The site on this target, a phosphohistidine phosphatase from unclassified Bacteroidota, poses a chemical problem. It mixes charged and polar groups, which are comfortable in water, with patches of nonpolar surface. A binder has to repay the cost of displacing that water while fitting the shape beneath it.

The target sequence, possibly one domain of the protein: MKTLILVRHAKSSWDNPLISDHDRPLLEIGKKRTRLVIAKLQEMKVQPDLIISSSAVRAIETARYLAKGVNYPVEMIKTSSVYYTASARELLNEFLDMPDRFNTIMLVGHNPTMTNLTNKFLSNPIDNLPTTGIVQICFKTDKWDQIHLSKIESQAVITPKNLNGNH

The starting design, an 88-residue minibinder: MTEAEKIVEKFFNSVARALAKGEKILDALYKKEQAIIKKYGGDEGNDDYNKAIKKVGNQIEDAEWDLEIALDNAFEQFPFDLIQLAKQ

Folding the sequences together gives this model.
Amino acid sequence: MKTLILVRHAKSSWDNPLISDHDRPLLEIGKKRTRLVIAKLQEMKVQPDLIISSSAVRAIETARYLAKGVNYPVEMIKTSSVYYTASARELLNEFLDMPDRFNTIMLVGHNPTMTNLTNKFLSNPIDNLPTTGIVQICFKTDKWDQIHLSKIESQAVITPKNLNGNH
Amino acid sequence: MTEAEKIVEKFFNSVARALAKGEKILDALYKKEQAIIKKYGGDEGNDDYNKAIKKVGNQIEDAEWDLEIALDNAFEQFPFDLIQLAKQ
């Protein structure tokens, strides 16, 4: 069974116009909301075999918080600019080429790509994946190159707003 | 109009639409909040007041969060569109 965990990075700062989009840092509220999601991942006993991240600072910082929360060594996180620039189609092609020794892969990336790829697999499409939103998809296959043709064992959408309990 | 100019226009229109919708909803909720305060005289000892004021407070927070989400999406769509244009 292959498990894909798609994460939109946490809420980041627009406060400094001298910093490029690639290098914008996380806001404290983004870190707080990420802790809510970490608690949920721990309850679900999520244990990624591989954590990959966009090269953007906000994605790397989010990935580091998530890795610590699930006992994944931070130094083992793989980063690439490919995940900063990819469309949903390009991102799917990256997953189709992943080594089959990895069964559970977590990617921290960006909208609109996270939402668009998520909606390729979800039975009920979402309007958008919010910051620190997570989609977990379990595929009925042992091969990454078959996930786009595979039946889905299970799916879950996790958002900070739904976990906050402010109702 | 150039493709870059179209992307800039799309961004500002998305922000303007999010602000207009969010402000309309929040203005209505702030008026409802003021009406509740006036009706009960702000009496924090009254259980009906406390329930009503908490409910509208939660509605305000939900509306603020929804506006924030809409703005976050516009602000991330803009650099993504520029990146896709640069690939052409």
């Amino acid at each position: 069974m292959k498990t894909l965990i798609l994460v939109r990075h946490a809420k980041s700062s627009w406060d400094n116009p001298l910093i490029s989009d690639h290098d914008r840092p996380l806001l404290e509220i983004g870190k707080k909301r990420t802790r809510l999601v970490i608690a949920k991942l721990q309850e679900m006993k999520v244990q990624p075999d591989l954590i990959i991240s966009s090269s953007a600072v906000r994605a790397i910082e989010t990935a580091r918080y998530l890795a610590k929360g699930v006992n994944y060594p931070v130094e083992m996180i793989k980063t690439s600019s490919v995940y900063y620039t990819a469309s949903a189609r390009e991102l799917l092609n990256e997953f189709l080429d992943m080594p089959d020794r990895f069964n559970t892969i977590m990617l921290v990336g960006h909208n609109p790509t996270m939402t668009n790829l998520t909606n390729k697999f979800l039975s009920n499409p979402i309007d958008n994946l919010p910051t620190t939103g997570i989609v977990q998809i379990c595929f009925k296959t042992d091969k990454w190159d078959q996930i786009h043709l595979s039946k889905i064992e299970s799916q879950a959408v996790i958002t900070p707003k739904n976990l906050n309990g402010n109702h | 109009m150039t493709e870059a100019e179209k992307i800039v226009e799309k961004f500002f229109n998305s922000v303007a639409r999010a602000l207009a919708k969010g402000e309309k909803i929040l203005d209505a909720l702030y008026k409802k909040e003021q009406a509740i305060i006036k009706k009960y005289g702000g009496d924090e000892g009254n259980d009906d007041y406390n329930k009503a004021i908490k409910k509208v407070g939660n509605q305000i927070e939900d509306a603020e969060w929804d506006l924030e989400i809409a703005l976050d999406n516009a602000f991330e769509q803009f650099p993504f569109d520029l990146i896709q244009l640069a690939k052409q």

All structures and binding outcomes here are computed predictions, not assay results. The binder meets the target through its second helix. Each mutant carries swaps in the binder and is compared with the baseline, the best design so far.

Problem: Sort E68H by predicted binding: stronger, weaker or no change.

Solution: Much weaker, and the baseline stays. Binder E68, on helix 2, forms salt bridges with target K11 and R33. With histidine there, the complex cannot be modelled reliably. Losing a negative charge between these basic side chains is a plausible cause.

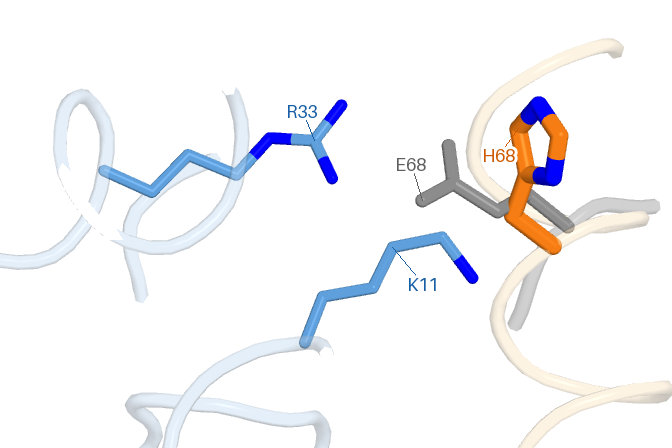
E68H near target K11 and R33, with the old side chain gray, the new one orange and target residues blue. Here and below, any dashes link polar atoms that lie close in one sampled model; the text follows the consensus of the predictions, so the two can differ.

Problem: How does predicted binding shift, if at all, with I69E?

Solution: It shifts upward, and I69E joins the baseline. The isoleucine only grazes target N128. Glutamate forms a salt bridge with target R8, rests against P130 and T131, and hydrogen-bonds to the side chain and backbone of T131. This polar spot seems to suit a carboxylate, enough to outweigh losses elsewhere, including the bridge from binder E68 to target K11.

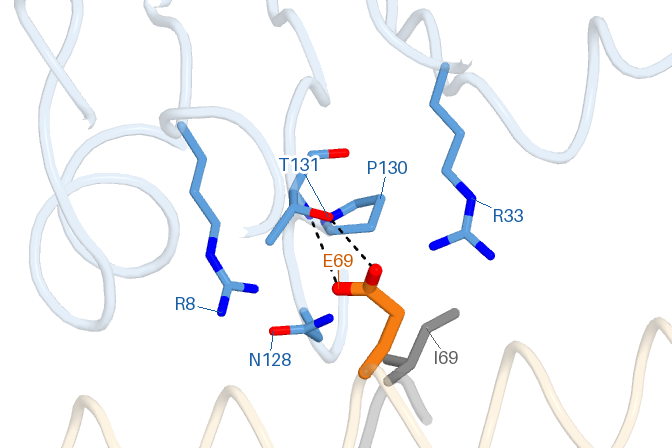
I69E with target R8, N128, P130 and T131.

Problem: Could N58Y with D72Y give the binder a tighter predicted hold?

Solution: No, a far looser one, so neither is kept. Binder Y58 leans on target N166, which the asparagine hardly reached. Y72 gives up the aspartate's salt bridge to target K11, lies against R8, K11, W14 and T131, and hydrogen-bonds to S12. Binder E69 trades target R8 for R33, while binder E76 gains bridges to target R24 and R58. The new contacts may not repay the disturbed charge pairs, though neither swap can be blamed alone.

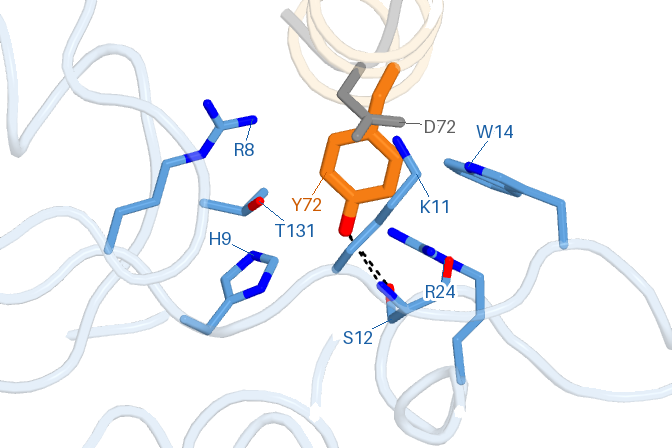
D72Y among target R8, K11, S12, W14 and T131.

Problem: Is the N73D mutant predicted to bind more strongly or more weakly than the baseline?

Solution: Neither; it is about on par, and N73 stays. The asparagine hydrogen-bonds to target R8 and N128. Aspartate keeps the bond to N128 and makes a salt bridge with R8. Since binder E69 and E76 already pair with that arginine, another acid may add little.

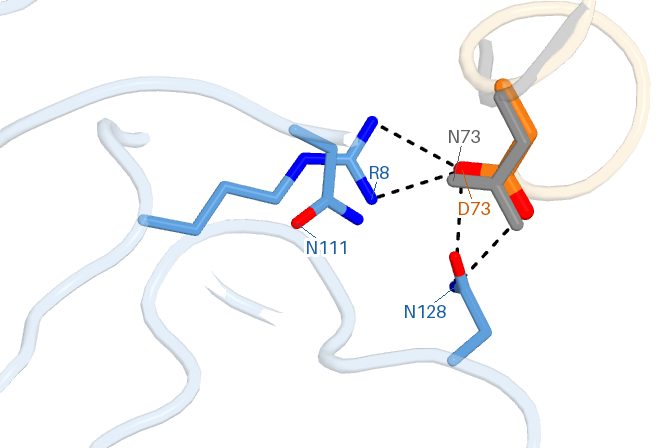
N73D beside target R8 and N128.

Problem: If I introduce D72A and Q77N, does predicted binding go down?

Solution: Yes, it drops, and both are discarded. Binder A72 loses the salt bridge to target K11 and merely brushes R8. The shorter N77 scarcely reaches target P112, where the glutamine rested. Either loss could explain the drop.

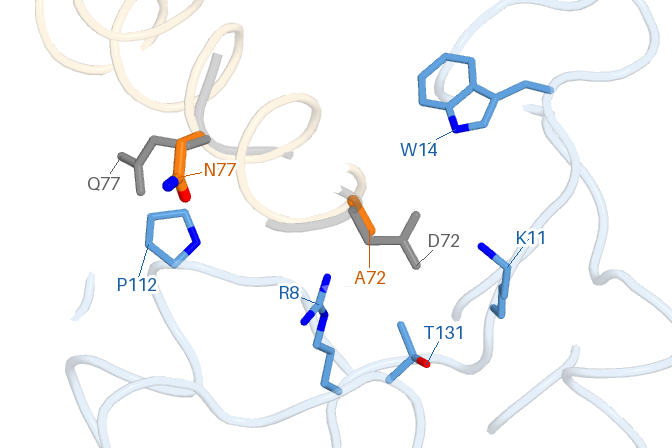
D72A and Q77N with target R8, K11 and P112.

Problem: Which bin fits F80M with K87N: predicted stronger, weaker or unchanged?

Solution: Weaker, so the baseline stands. Binder F80 lies against target S87 and P112, whereas methionine touches Y84 instead. Binder N87 loses the lysine's salt bridge to target E90 and its hydrogen bond to the T85 backbone. Binder Q84 lets go of that backbone too. This end of the helix appears less well anchored, despite some gains elsewhere.

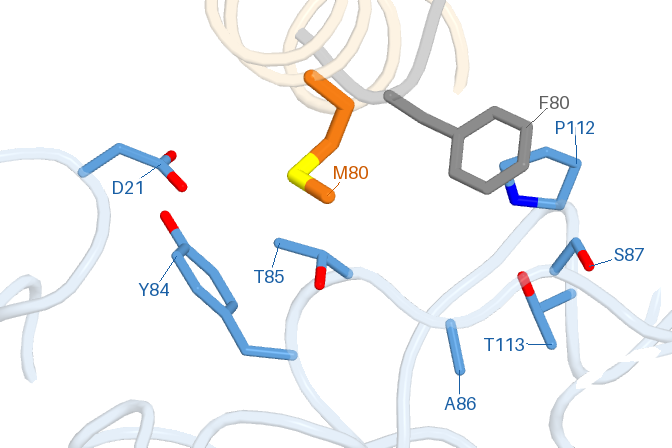
F80M near target Y84, S87 and P112.

Problem: Can you tell me which way, if any, computed binding moves with D66A and Q84P?

Solution: Sharply downward, and neither is carried forward. No trustworthy bound arrangement emerges. In the baseline, binder D66 pairs with target K161, and binder Q84 hydrogen-bonds to the backbone of target T85. The new side chains can do neither job, and proline may also distort the helix.

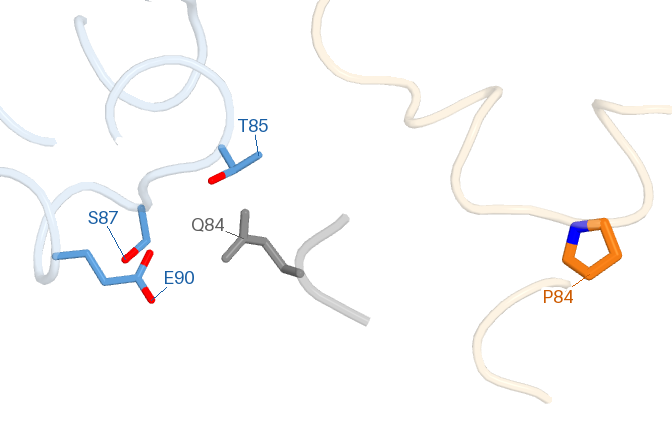
Q84P, laid onto the earlier design's pose, near target T85, S87 and E90.

Problem: Could D66L plus F80N tighten the modelled grip?

Solution: No, it loosens greatly, and the baseline is retained. Binder L66 touches target K161 but cannot pair with its charge. Binder N80 still meets target P112 but leaves S87. Binder E69 also loses its polar links to target R8 and T131, so the damage may extend beyond the swapped positions.

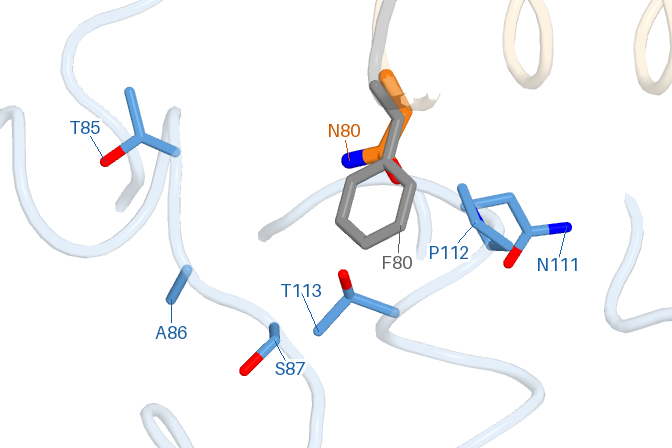
F80N beside target S87 and P112.

Problem: Is N58Q expected to be a stronger or weaker binder than the baseline?

Solution: About the same, so N58 remains. The asparagine only skims target N166 and H167, and the longer glutamine settles against N166. Such a contact, at the target's very end, probably contributes little.

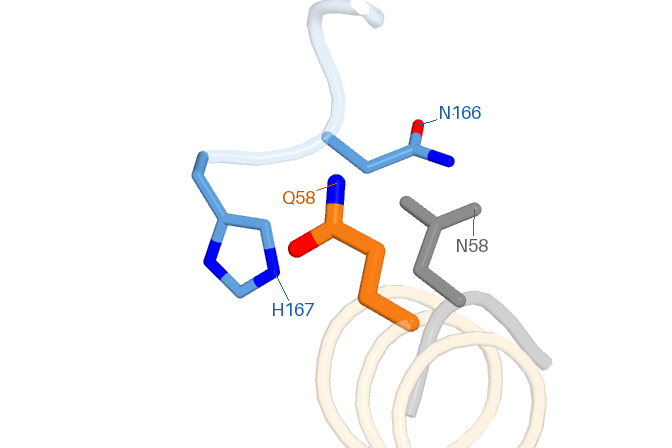
N58Q near target N166 and H167.

Problem: So if I make E61D, does computed binding fall?

Solution: No, it holds steady, and E61 stays. Neither acid keeps a lasting contact with the target in this background, so shortening the side chain seems to cost nothing.

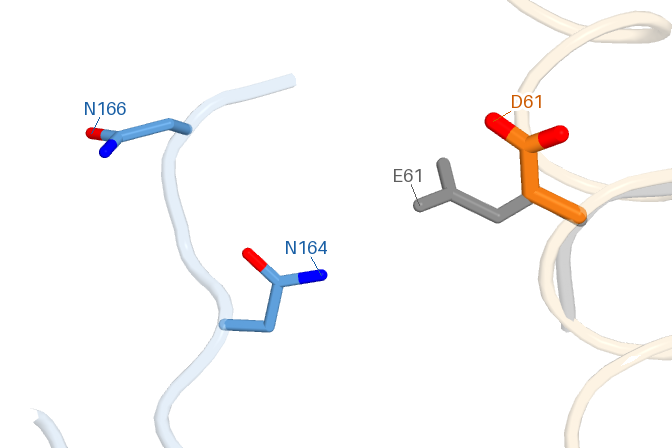
E61D near target N164 and N166.

Problem: Sort F75H with F80Y as a predicted gain, loss or tie.

Solution: A gain, and both enter the baseline. Binder H75 lies against target W14, and binder Y80 against target S87 and P112, just as the phenylalanines did. Both swaps keep a flat ring while adding polarity, which may suit partly exposed positions. The unchanged contacts do not explain the gain or show which swap supplies it.

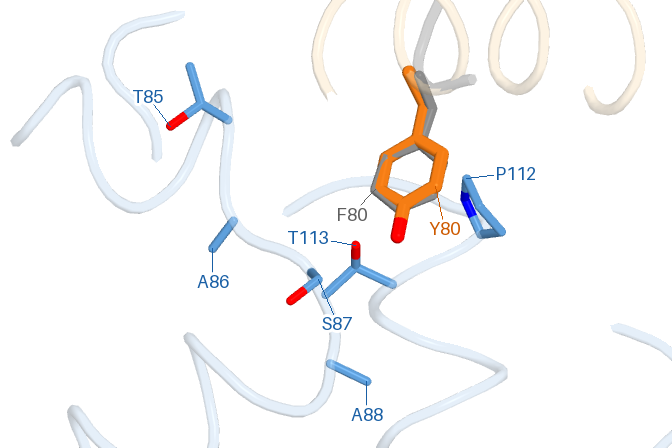
F80Y with target T85, S87 and P112.

Problem: What shift in predicted binding, if any, comes with D72T?

Solution: A downward one, so D72 is kept. In this baseline the aspartate forms a salt bridge with target K11 and a hydrogen bond with W14. Threonine manages only a hydrogen bond to K11. This lone swap suggests that the charge matters, consistent with the earlier mutants carrying tyrosine or alanine here.

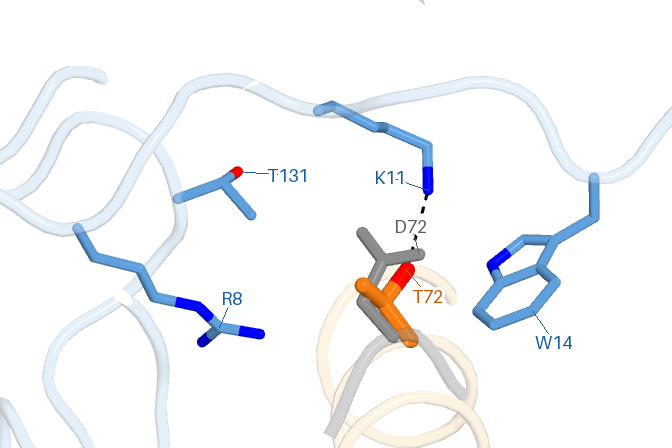
D72T beside target K11 and W14.

Problem: Could E69Q together with N73A yield a firmer predicted hold?

Solution: No, a looser one, and both are set aside. Binder Q69 still touches target P130 but loses the salt bridge to R8 and the hydrogen bonds to T131. Binder A73 cannot hydrogen-bond to target R8 or N128. New bridges from binder D62 to target K161 and from binder E68 to target K11 apparently cannot offset the thinner network around R8.

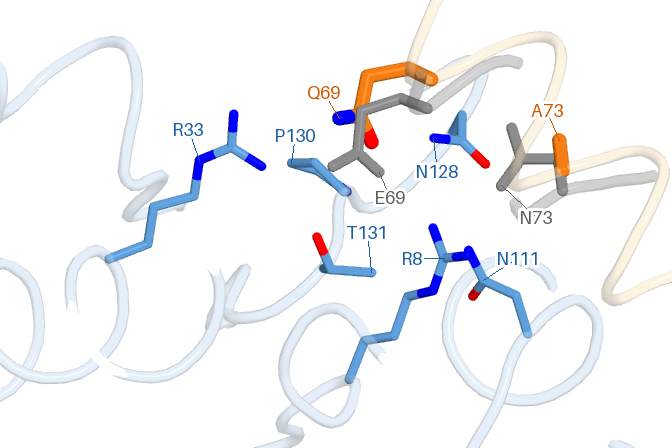
E69Q and N73A with target R8, N128, P130 and T131.

Problem: Is the mutant with Y80W and Q84N modelled as stronger or weaker than the baseline?

Solution: Far weaker, so the baseline is unchanged. Binder W80 meets target S87 and P112, as the tyrosine does, but the shorter N84 loses the glutamine's hydrogen bond to the target T85 backbone. That lost bond, the bulkier ring or both could be responsible.

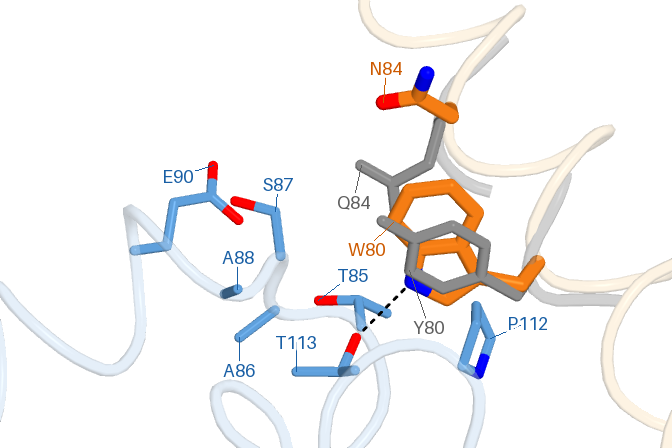
Y80W and Q84N near target T85, S87 and P112.

Problem: If I introduce F12E and E76D, does predicted binding go down?

Solution: No, it goes up, and both are kept. Binder position 12, on helix 1, has no persistent target contact before or after. Binder E76 bridges to target R8 and hydrogen-bonds to H9 and the N111 backbone. D76 gives up those hydrogen bonds but pairs with target R8, R24 and R58, despite the like charge of target D21 nearby. Binder L71 also gains contact with target W14, and binder K87 with target T85. A better fit to the arginine cluster is a plausible explanation, but an indirect contribution from F12E cannot be excluded.

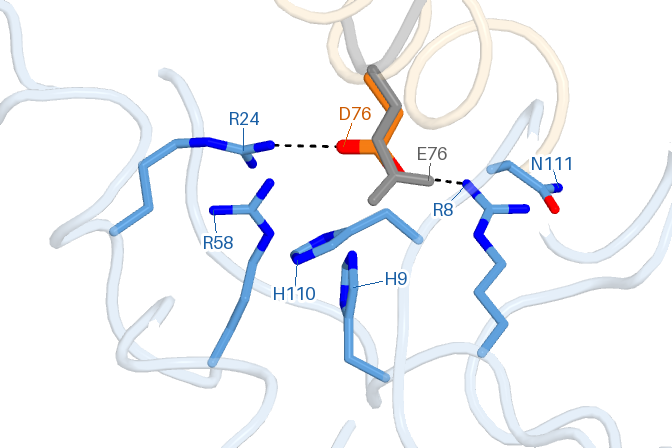
E76D among target R8, H9, R24, R58 and N111.

The best design overall carries F12E, I69E, F75H, E76D and F80Y. It is predicted to bind far better than the start, with a confidently modelled interface.

Its sequence: MTEAEKIVEKFENSVARALAKGEKILDALYKKEQAIIKKYGGDEGNDDYNKAIKKVGNQIEDAEWDLEEALDNAHDQFPYDLIQLAKQ

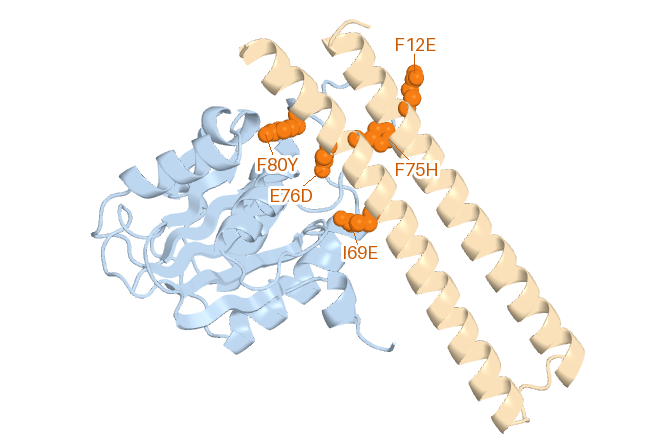
The final complex, with the target pale blue, the binder pale orange and side chains that differ from the start as orange spheres.

For this target, the predictions favor a helix that presents acids to the basic residues. The clearest evidence, from single swaps, supports binder E68 by target R33 and K11, binder E69 by target R8, and binder D72 by target K11. Paired swaps also support binder D76 in the arginine cluster and binder D66 opposite target K161. Binder position 73 accepts asparagine or aspartate, while positions 58 and 61 tolerate conservative changes.

Around these charges, the favored design uses rings: binder H75 against target W14, binder Y80 against target S87 and P112, and the untested binder W65 against target R33, P160, K161 and N164. It also keeps the long polar binder residues Q84 and K87, which reach the target T85 backbone, with K87 pairing with target E90.

The predictions argue against neutralizing the acids at binder positions 66, 68, 69 and 72. More tentatively, since these swaps come only in pairs, they discourage methionine, asparagine or tryptophan at 80, shorter side chains at 77, 84 and 87, and proline within the binding helix.